Substitutions in a nanobody against alligator NLRP3-like protein

The target is NACHT, LRR and PYD domains-containing protein 3-like isoform X4 from Alligator mississippiensis.

Target sequence: MSMDRRCADLESSLKHLGKAELKEFKVKLNKYKPQGGFQPVLWSELESADTLDIVRVLRGHFVEPYALQVAADIMALINKKDLESTLRQAHDLISIEAVQLR

Starting nanobody, numbered sequentially rather than by an antibody scheme: QVQLVESGGGLVQAGGSLRLSCAASGSIFPIKLMGWYRQAPGKQRDFLAVIGSTGITKYADSVKGRFTISRDNAKNTAYLQMNSLKVEDTAVYYCAAVTVADIGLIYWGQGTQVTVSS

Backbone model:
């Protein structure tokens, strides 16, 4: 349980990307078309961003639960299936915990 | 926004089985969780089972081993296989869903009656 959540951390997942993969992540995120009134991420927010900056951007634009889904979608687009799966599982676990308390 | 339609409820003898289905439609966002709750007369609505989009499940202790939740992501449909039914399982069974965009908002079906006779 807690090990899966640590593996699903946005920062932890992004740190697994090499330099070229992180650049590809930024390009795909800039082109990502979110739904439900969320704003797209501008290239000016991403161009010079390091891992921590990107985590901040994702959380600020999409809030924490949806930020995990967006990150997973981008990982799929850049063919990082291990990281995609980790993020989607983390999102399932967080969502299940939230629903049970209600 | 999200409409949930339950089916498969009815009358069954104790020891018998039923399979409930819940089809979700109308969602702008992908559906993250689908689950089942029940409410017996005069009681609060009780959690039974939930399944995430990756297949992770959780069950209430009271139904573990007897009930199995599954889903078909392509159809946005969840299923609850209920085996070894007991009279105390008699209740209205509600489908629930949560989208990826707002895990704080649960969408509810209108419910389906399950009656277990002795």
């Amino acid at each position: 349980m807690s090990m899966d959540r640590r593996c699903a951390d946005l920062e932890s997942s992004l740190k697994h990307l090499g330099k070229a993969e992180l650049k590809e992540f930024k390009v795909k995120l800039n082109k990502y078309k979110p739904q439900g009134g969320f704003q797209p991420v501008l290239w000016s927010e991403l161009e010079s961003a390091d891992t921590l900056d990107i985590v901040r951007v994702l959380r600020g634009h999409f809030v924490e639960p949806y930020a995990l889904q967006v990150a997973a979608d981008i990982m799929a687009l850049i063919n990082k299936k291990d990281l995609e799966s980790t993020l989607r599982q983390a999102h399932d676990l967080i969502s299940i915990e939230a629903v049970q308390l209600r | 926004q999200v409409q949930l339609v339950e089916s498969g409820g009815g009358l069954v003898q104790a020891g018998g089985s039923l399979r409930l289905s819940c089809a979700a439609s109308g969602s702008i966002f992908p559906i993250k969780l689908m689950g089942w709750y029940r409410q017996a007369p005069g009681k609060q609505r009780d959690f039974l089972a939930v399944i995430g989009s990756t297949g992770i499940t959780k069950y209430a202790d009271s139904v573990k081993g007897r009930f199995t939740i599954s889903r078909d992501n392509a159809k946005n449909t969840a299923y609850l296989q209920m085996n070894s039914l007991k009279v105390e399982d008699t209740a209205v069974y509600y489908c629930a869903a949560v989208t990826v965009a707002d895990i704080g908002l649960i969408y509810w079906g209108q419910g389906t009656q399950v009656t277990v006779s002795s």

All structures and changes in binding are a computational model's predictions, not measurements.

The first design, G104Y in CDR3, is more likely to bind than the starting nanobody, by the model. The backbone keeps its hydrogen bond to target Arg102, and the new ring rests against target Ala98, probably adding nonpolar contact that glycine cannot supply. This becomes the working design.

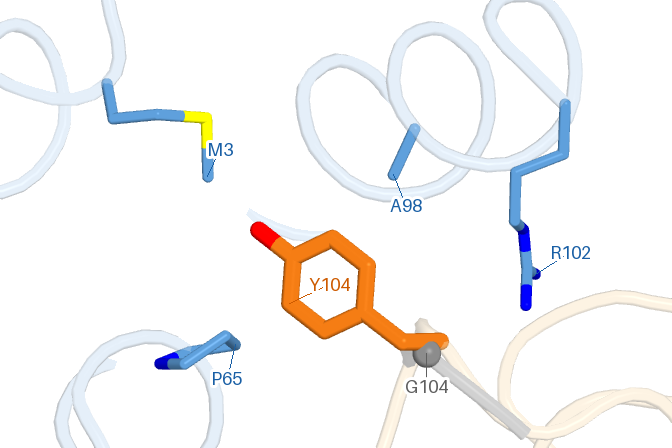
G104Y, with the old residue gray, the new side chain orange, and target Met3, Pro65, Ala98 and Arg102 blue. Each close-up shows one of several predicted models, with close polar atoms joined by dashes; the text goes by what most predictions agree on, which may be fewer bonds.

I28T in CDR1 leaves the predicted chance of binding about the same. Isoleucine only grazes target Gln35 and Gly36, and the backbone hydrogen bond that threonine makes to Gln35 seems to add little. The nanobody keeps Ile28.

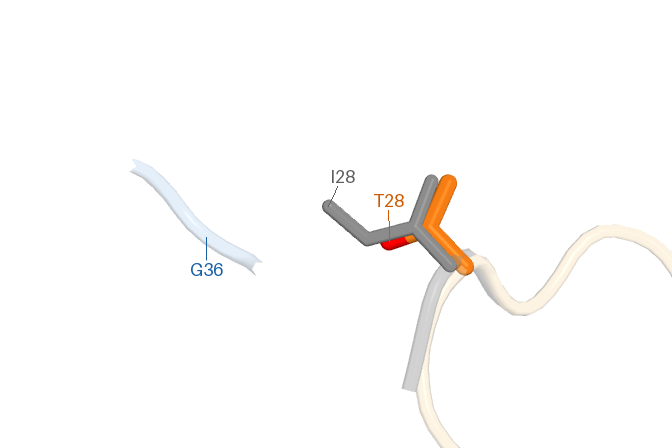
I28T beside target Gly36.

With I28M+G52L+K58D+A101S, the model finds binding far less likely and cannot place the nanobody reliably. In CDR2, Lys58 normally lies against target Ile96 and Gln100, and Gly52 sits near target Asp92, while the other two positions make only glancing contact. Crowding at 52 or charge reversal at 58 could be responsible, but neither is isolated.

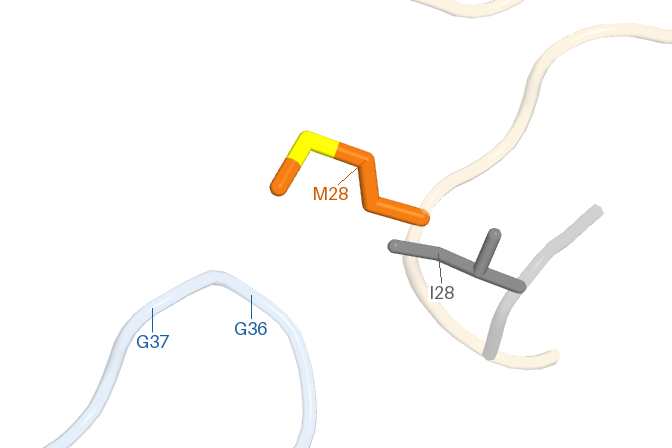
I28M beside target Gly36 and Gly37.

I56Q in CDR2 is far less likely to bind, by the model, and yields no dependable complex. Isoleucine covers target Gln89, Leu93 and Ile96 along one helix face, and a polar amide probably suits this largely hydrophobic patch poorly. The working design keeps Ile56.

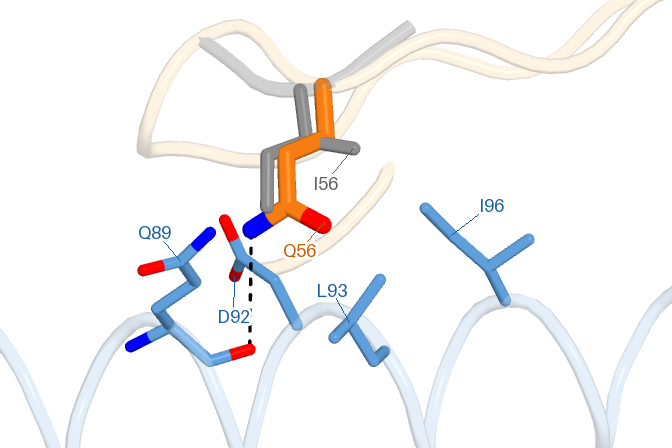
I56Q with target Gln89, Asp92, Leu93 and Ile96.

P30S in CDR1 makes no appreciable difference to predicted binding. Proline skims target Gln69, whereas serine hydrogen bonds to target Gln35 through both backbone and side chain. These bonds may only replace ones made with water, and the substitution is not adopted here.

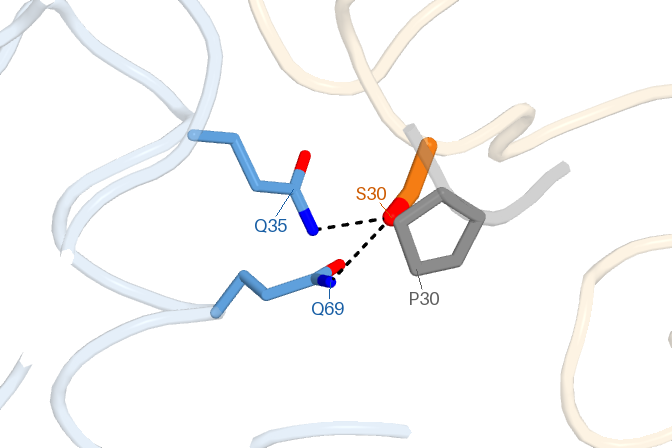
P30S with target Gln35 and Gln69.

T54Y+V100F+Y104K makes binding far less likely in the model. Tyr54 in CDR2 loses threonine's side-chain hydrogen bond to target Asp92 and its contact with target Gln89. In CDR3, Phe100 loses target Tyr66, and Lys104 finds no lasting partner. New CDR2 backbone bonds to Asp92 apparently fail to compensate, though no single loss can be blamed.

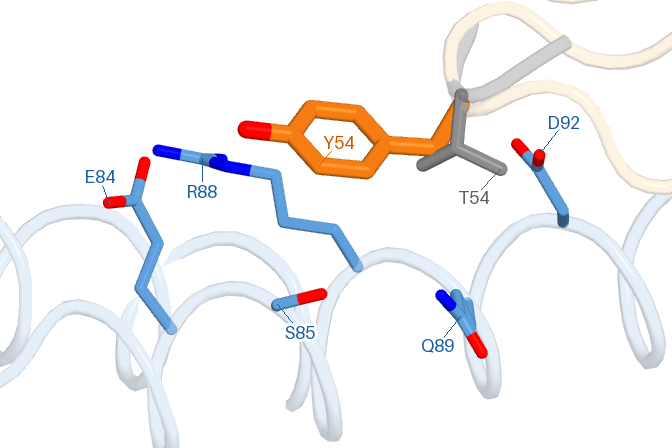
T54Y with target Glu84, Ser85, Arg88, Gln89 and Asp92.

I28S+G52R+A101M+Y104D is predicted to be far less likely to bind. Without a trustworthy pose, its new contacts are unknown. It removes the ring that meets target Ala98 and again replaces the nanobody's Gly52 with a large residue, which may obstruct the approach to target Asp92.

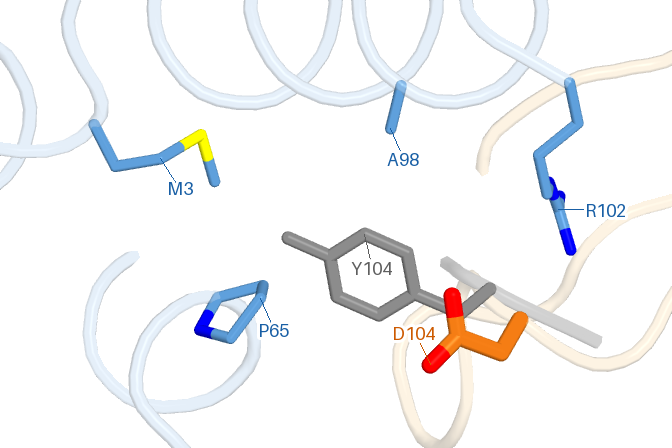
Y104D laid onto the earlier design's pose, with target Met3, Pro65, Ala98 and Arg102.

For V100W+A101F+Y104W, all in CDR3, the modelled likelihood of binding falls sharply. Phe101 reaches target Phe38 and Trp104 adds contact with target Leu101 and Arg102, but Trp100 loses target Tyr66, as Phe100 does. Three large rings may fit the loop poorly despite touching more of the target.

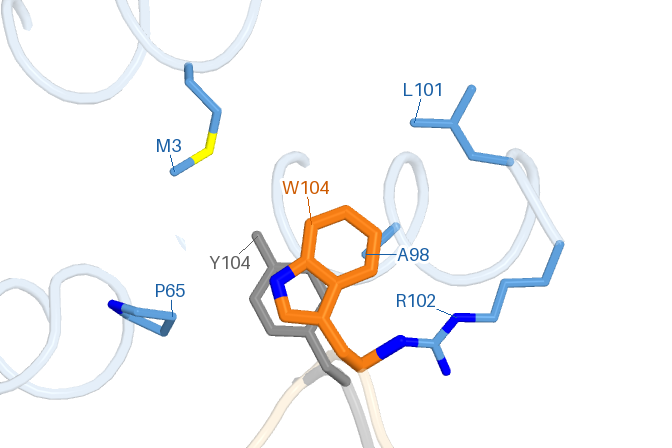
Y104W with target Met3, Pro65, Ala98, Leu101 and Arg102.

F29L+K32M+I106P is less likely to bind, by the model. In CDR1, Met32 cannot reproduce lysine's salt bridge to target Asp92 or its hydrogen bond to the backbone of target Arg88. Leu29 keeps target Gln35 but gives up Gly36, Phe38 and Tyr66, and Pro106 in CDR3 leaves target Val99 and Arg102. The missing charge is a plausible cause, mixed here with lost packing.

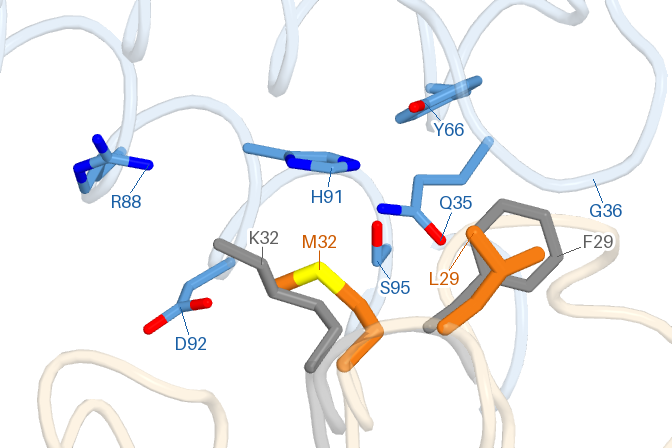
K32M and F29L with target residues including Gln35, Tyr66, Arg88 and Asp92.

The model rates S53T+V100P+Y104E about as likely to bind as the working design. Thr53 in CDR2 preserves both of serine's hydrogen bonds to target Asp92. Glu104 loses target Ala98, and Pro100 keeps target Gln69 but loses Tyr66 and His91. The nanobody's Ala101 and Lys32 gain interactions with those last two, which may offset the losses. The working design still carries only G104Y.

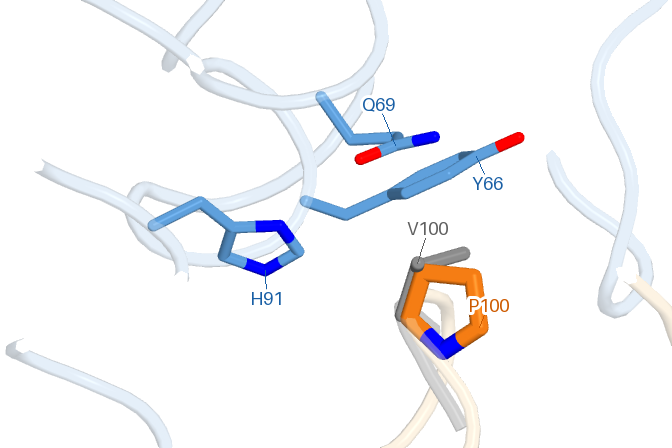
V100P with target Tyr66, Gln69 and His91.

S53Y lowers the predicted chance of binding. The backbone hydrogen bond to target Asp92 survives but the side-chain bond is lost, as is the bond from the nanobody's Lys32 to target Arg88. Tyrosine probably holds its hydroxyl too far out to serve the carboxylate as serine and threonine do.

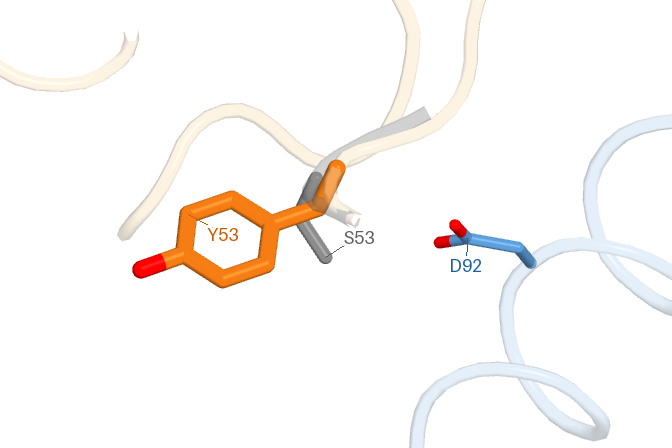
S53Y beside target Asp92.

With V50P+G52D+S53T+Y104E, binding is far less likely by the model, which settles on no clear pose. S53T and Y104E are tolerated in an earlier combination, so suspicion falls on the other two. Proline may distort the strand where the nanobody's Val50 meets target Ile96, and aspartate at 52 would put a like charge near target Asp92.

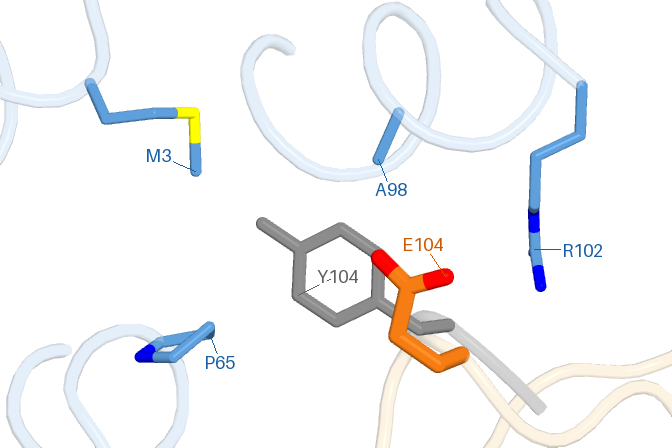
Y104E laid onto the earlier design's pose, with target Met3, Pro65, Ala98 and Arg102.

P30V is about as likely to bind as the working design, by the model. Like proline, valine makes only faint contact, here with target Gln35 and Gln69, suggesting a permissive position. It is not carried forward.

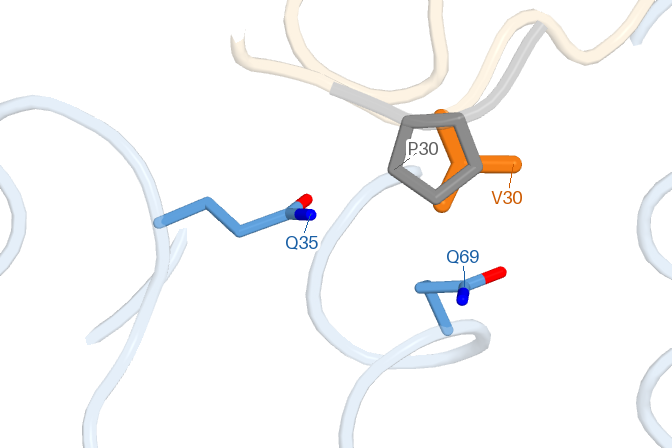
P30V with target Gln35 and Gln69.

G55R+A101V+Y104D raises the modelled likelihood of binding and becomes the working design. Val101 settles against target Tyr66, which alanine only brushes, and neighboring Val100 gains a backbone hydrogen bond to target His91. Arg55, like the glycine before it, scarcely meets target Asp92, and Asp104 loses tyrosine's contacts. Better packing at 101 is a plausible source of the gain, but it is not tested alone.

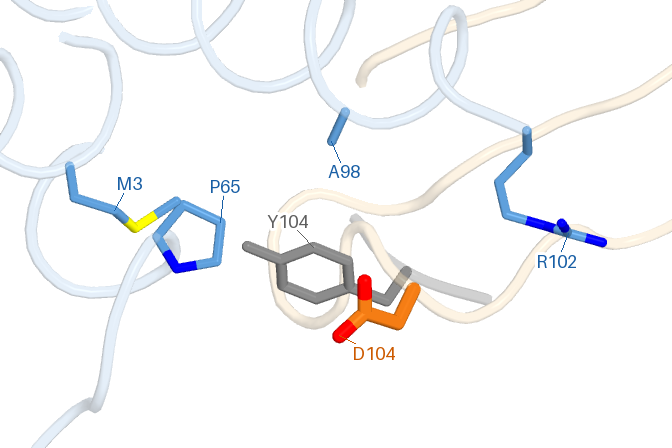
Y104D with target Met3, Pro65, Ala98 and Arg102.

S53T alone leaves the new working design's predicted chance of binding essentially unchanged. Both hydrogen bonds to target Asp92 persist, consistent with either short hydroxyl side chain sufficing. The working design stays as it is.

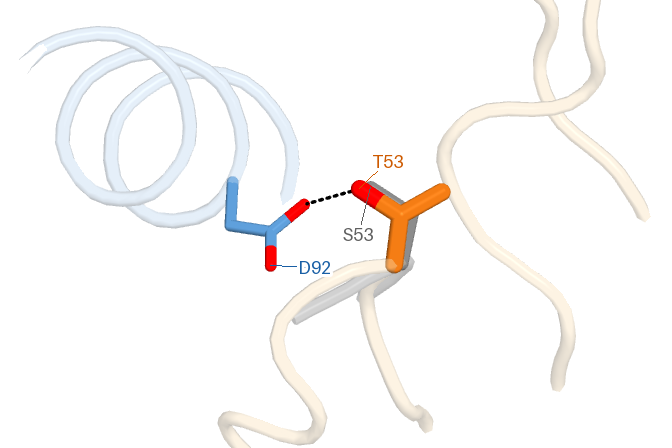
S53T beside target Asp92.

I28T+F29Y+D102N+I106F is far less likely to bind, according to the model. Tyr29 gains a hydrogen bond to the backbone of target Gly36 but loses target Phe38 and Tyr66. Phe106 lies against target Val99 and Arg102, while Thr28 and Asn102 hold no stable contacts. Elsewhere, CDR3 gains a salt bridge to Arg102 but loses its hydrogen bond to target His91 and its contact with target Ala98. These mixed changes do not explain so large a drop.

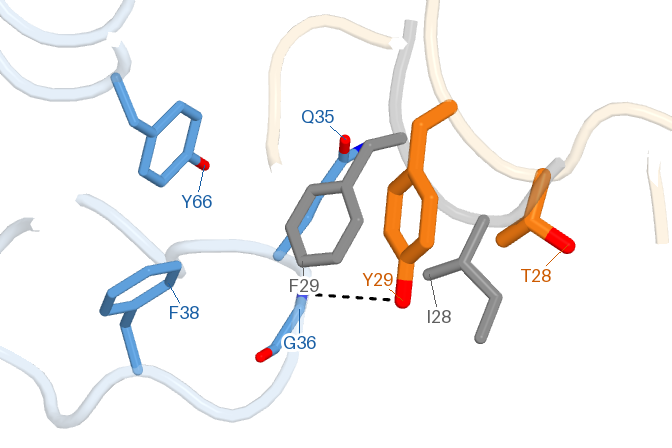
F29Y and I28T with target Gln35, Gly36, Phe38 and Tyr66.

F29L+P30S+S53T+I103V is more likely to bind, by the model, and is carried forward. Leu29 keeps only target Gln35, to which Ser30 adds hydrogen bonds, and Thr53 still holds target Asp92. Val103 retains isoleucine's contacts with target Pro65, Ser95 and Ala98 and gains a backbone bond to target Arg102, though some packing elsewhere is lost. P30S and S53T are each neutral alone, so the gain may come from the other two or from the combination.

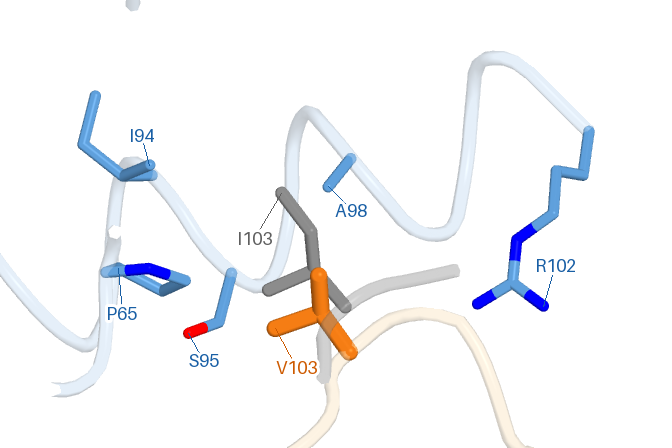
I103V with target Pro65, Ile94, Ser95, Ala98 and Arg102.

The best design overall carries F29L+P30S+S53T+G55R+A101V+I103V+G104D and is far more likely to bind than the start, by the model, with a confidently predicted interface.

Final sequence: QVQLVESGGGLVQAGGSLRLSCAASGSILSIKLMGWYRQAPGKQRDFLAVIGTTRITKYADSVKGRFTISRDNAKNTAYLQMNSLKVEDTAVYYCAAVTVVDVDLIYWGQGTQVTVSS

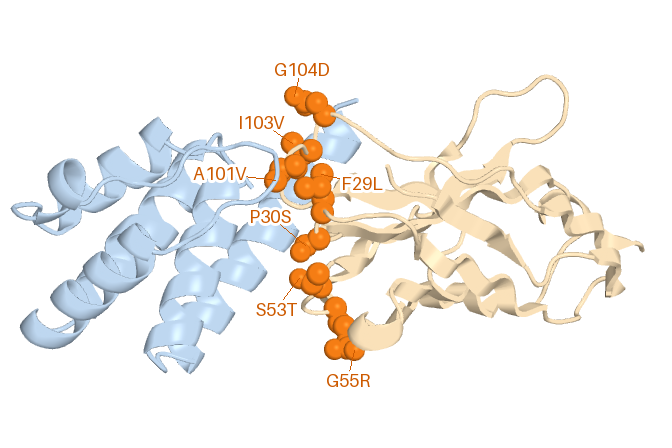
The final complex, with the target pale blue, the nanobody pale orange and side chains that differ from the start as orange spheres.

The predictions favor a binder that surrounds target Asp92 with a positive charge at nanobody position 32 and short hydroxyl side chains at 53 and 54. Next to these, the nanobody's Leu33, Val50, Ile56 and Lys58 cover the target helix around Leu93 and Ile96, with the clearest case for a hydrophobic side chain at 56. In CDR3, compact nonpolar residues at 100, 101 and 103 suit the surface formed by target Pro65, Tyr66, His91 and Ala98, while the loop's backbone bonds to target Arg102. Nanobody positions 30 and 104 accept varied chemistry.

The predictions disfavor glutamine at nanobody position 56 and tyrosine at 53, each tested alone. With less certainty, since the evidence comes from combined substitutions, they also argue against replacing the nanobody's Gly52, removing the charge at 32, or placing aromatic rings at 54 or 100.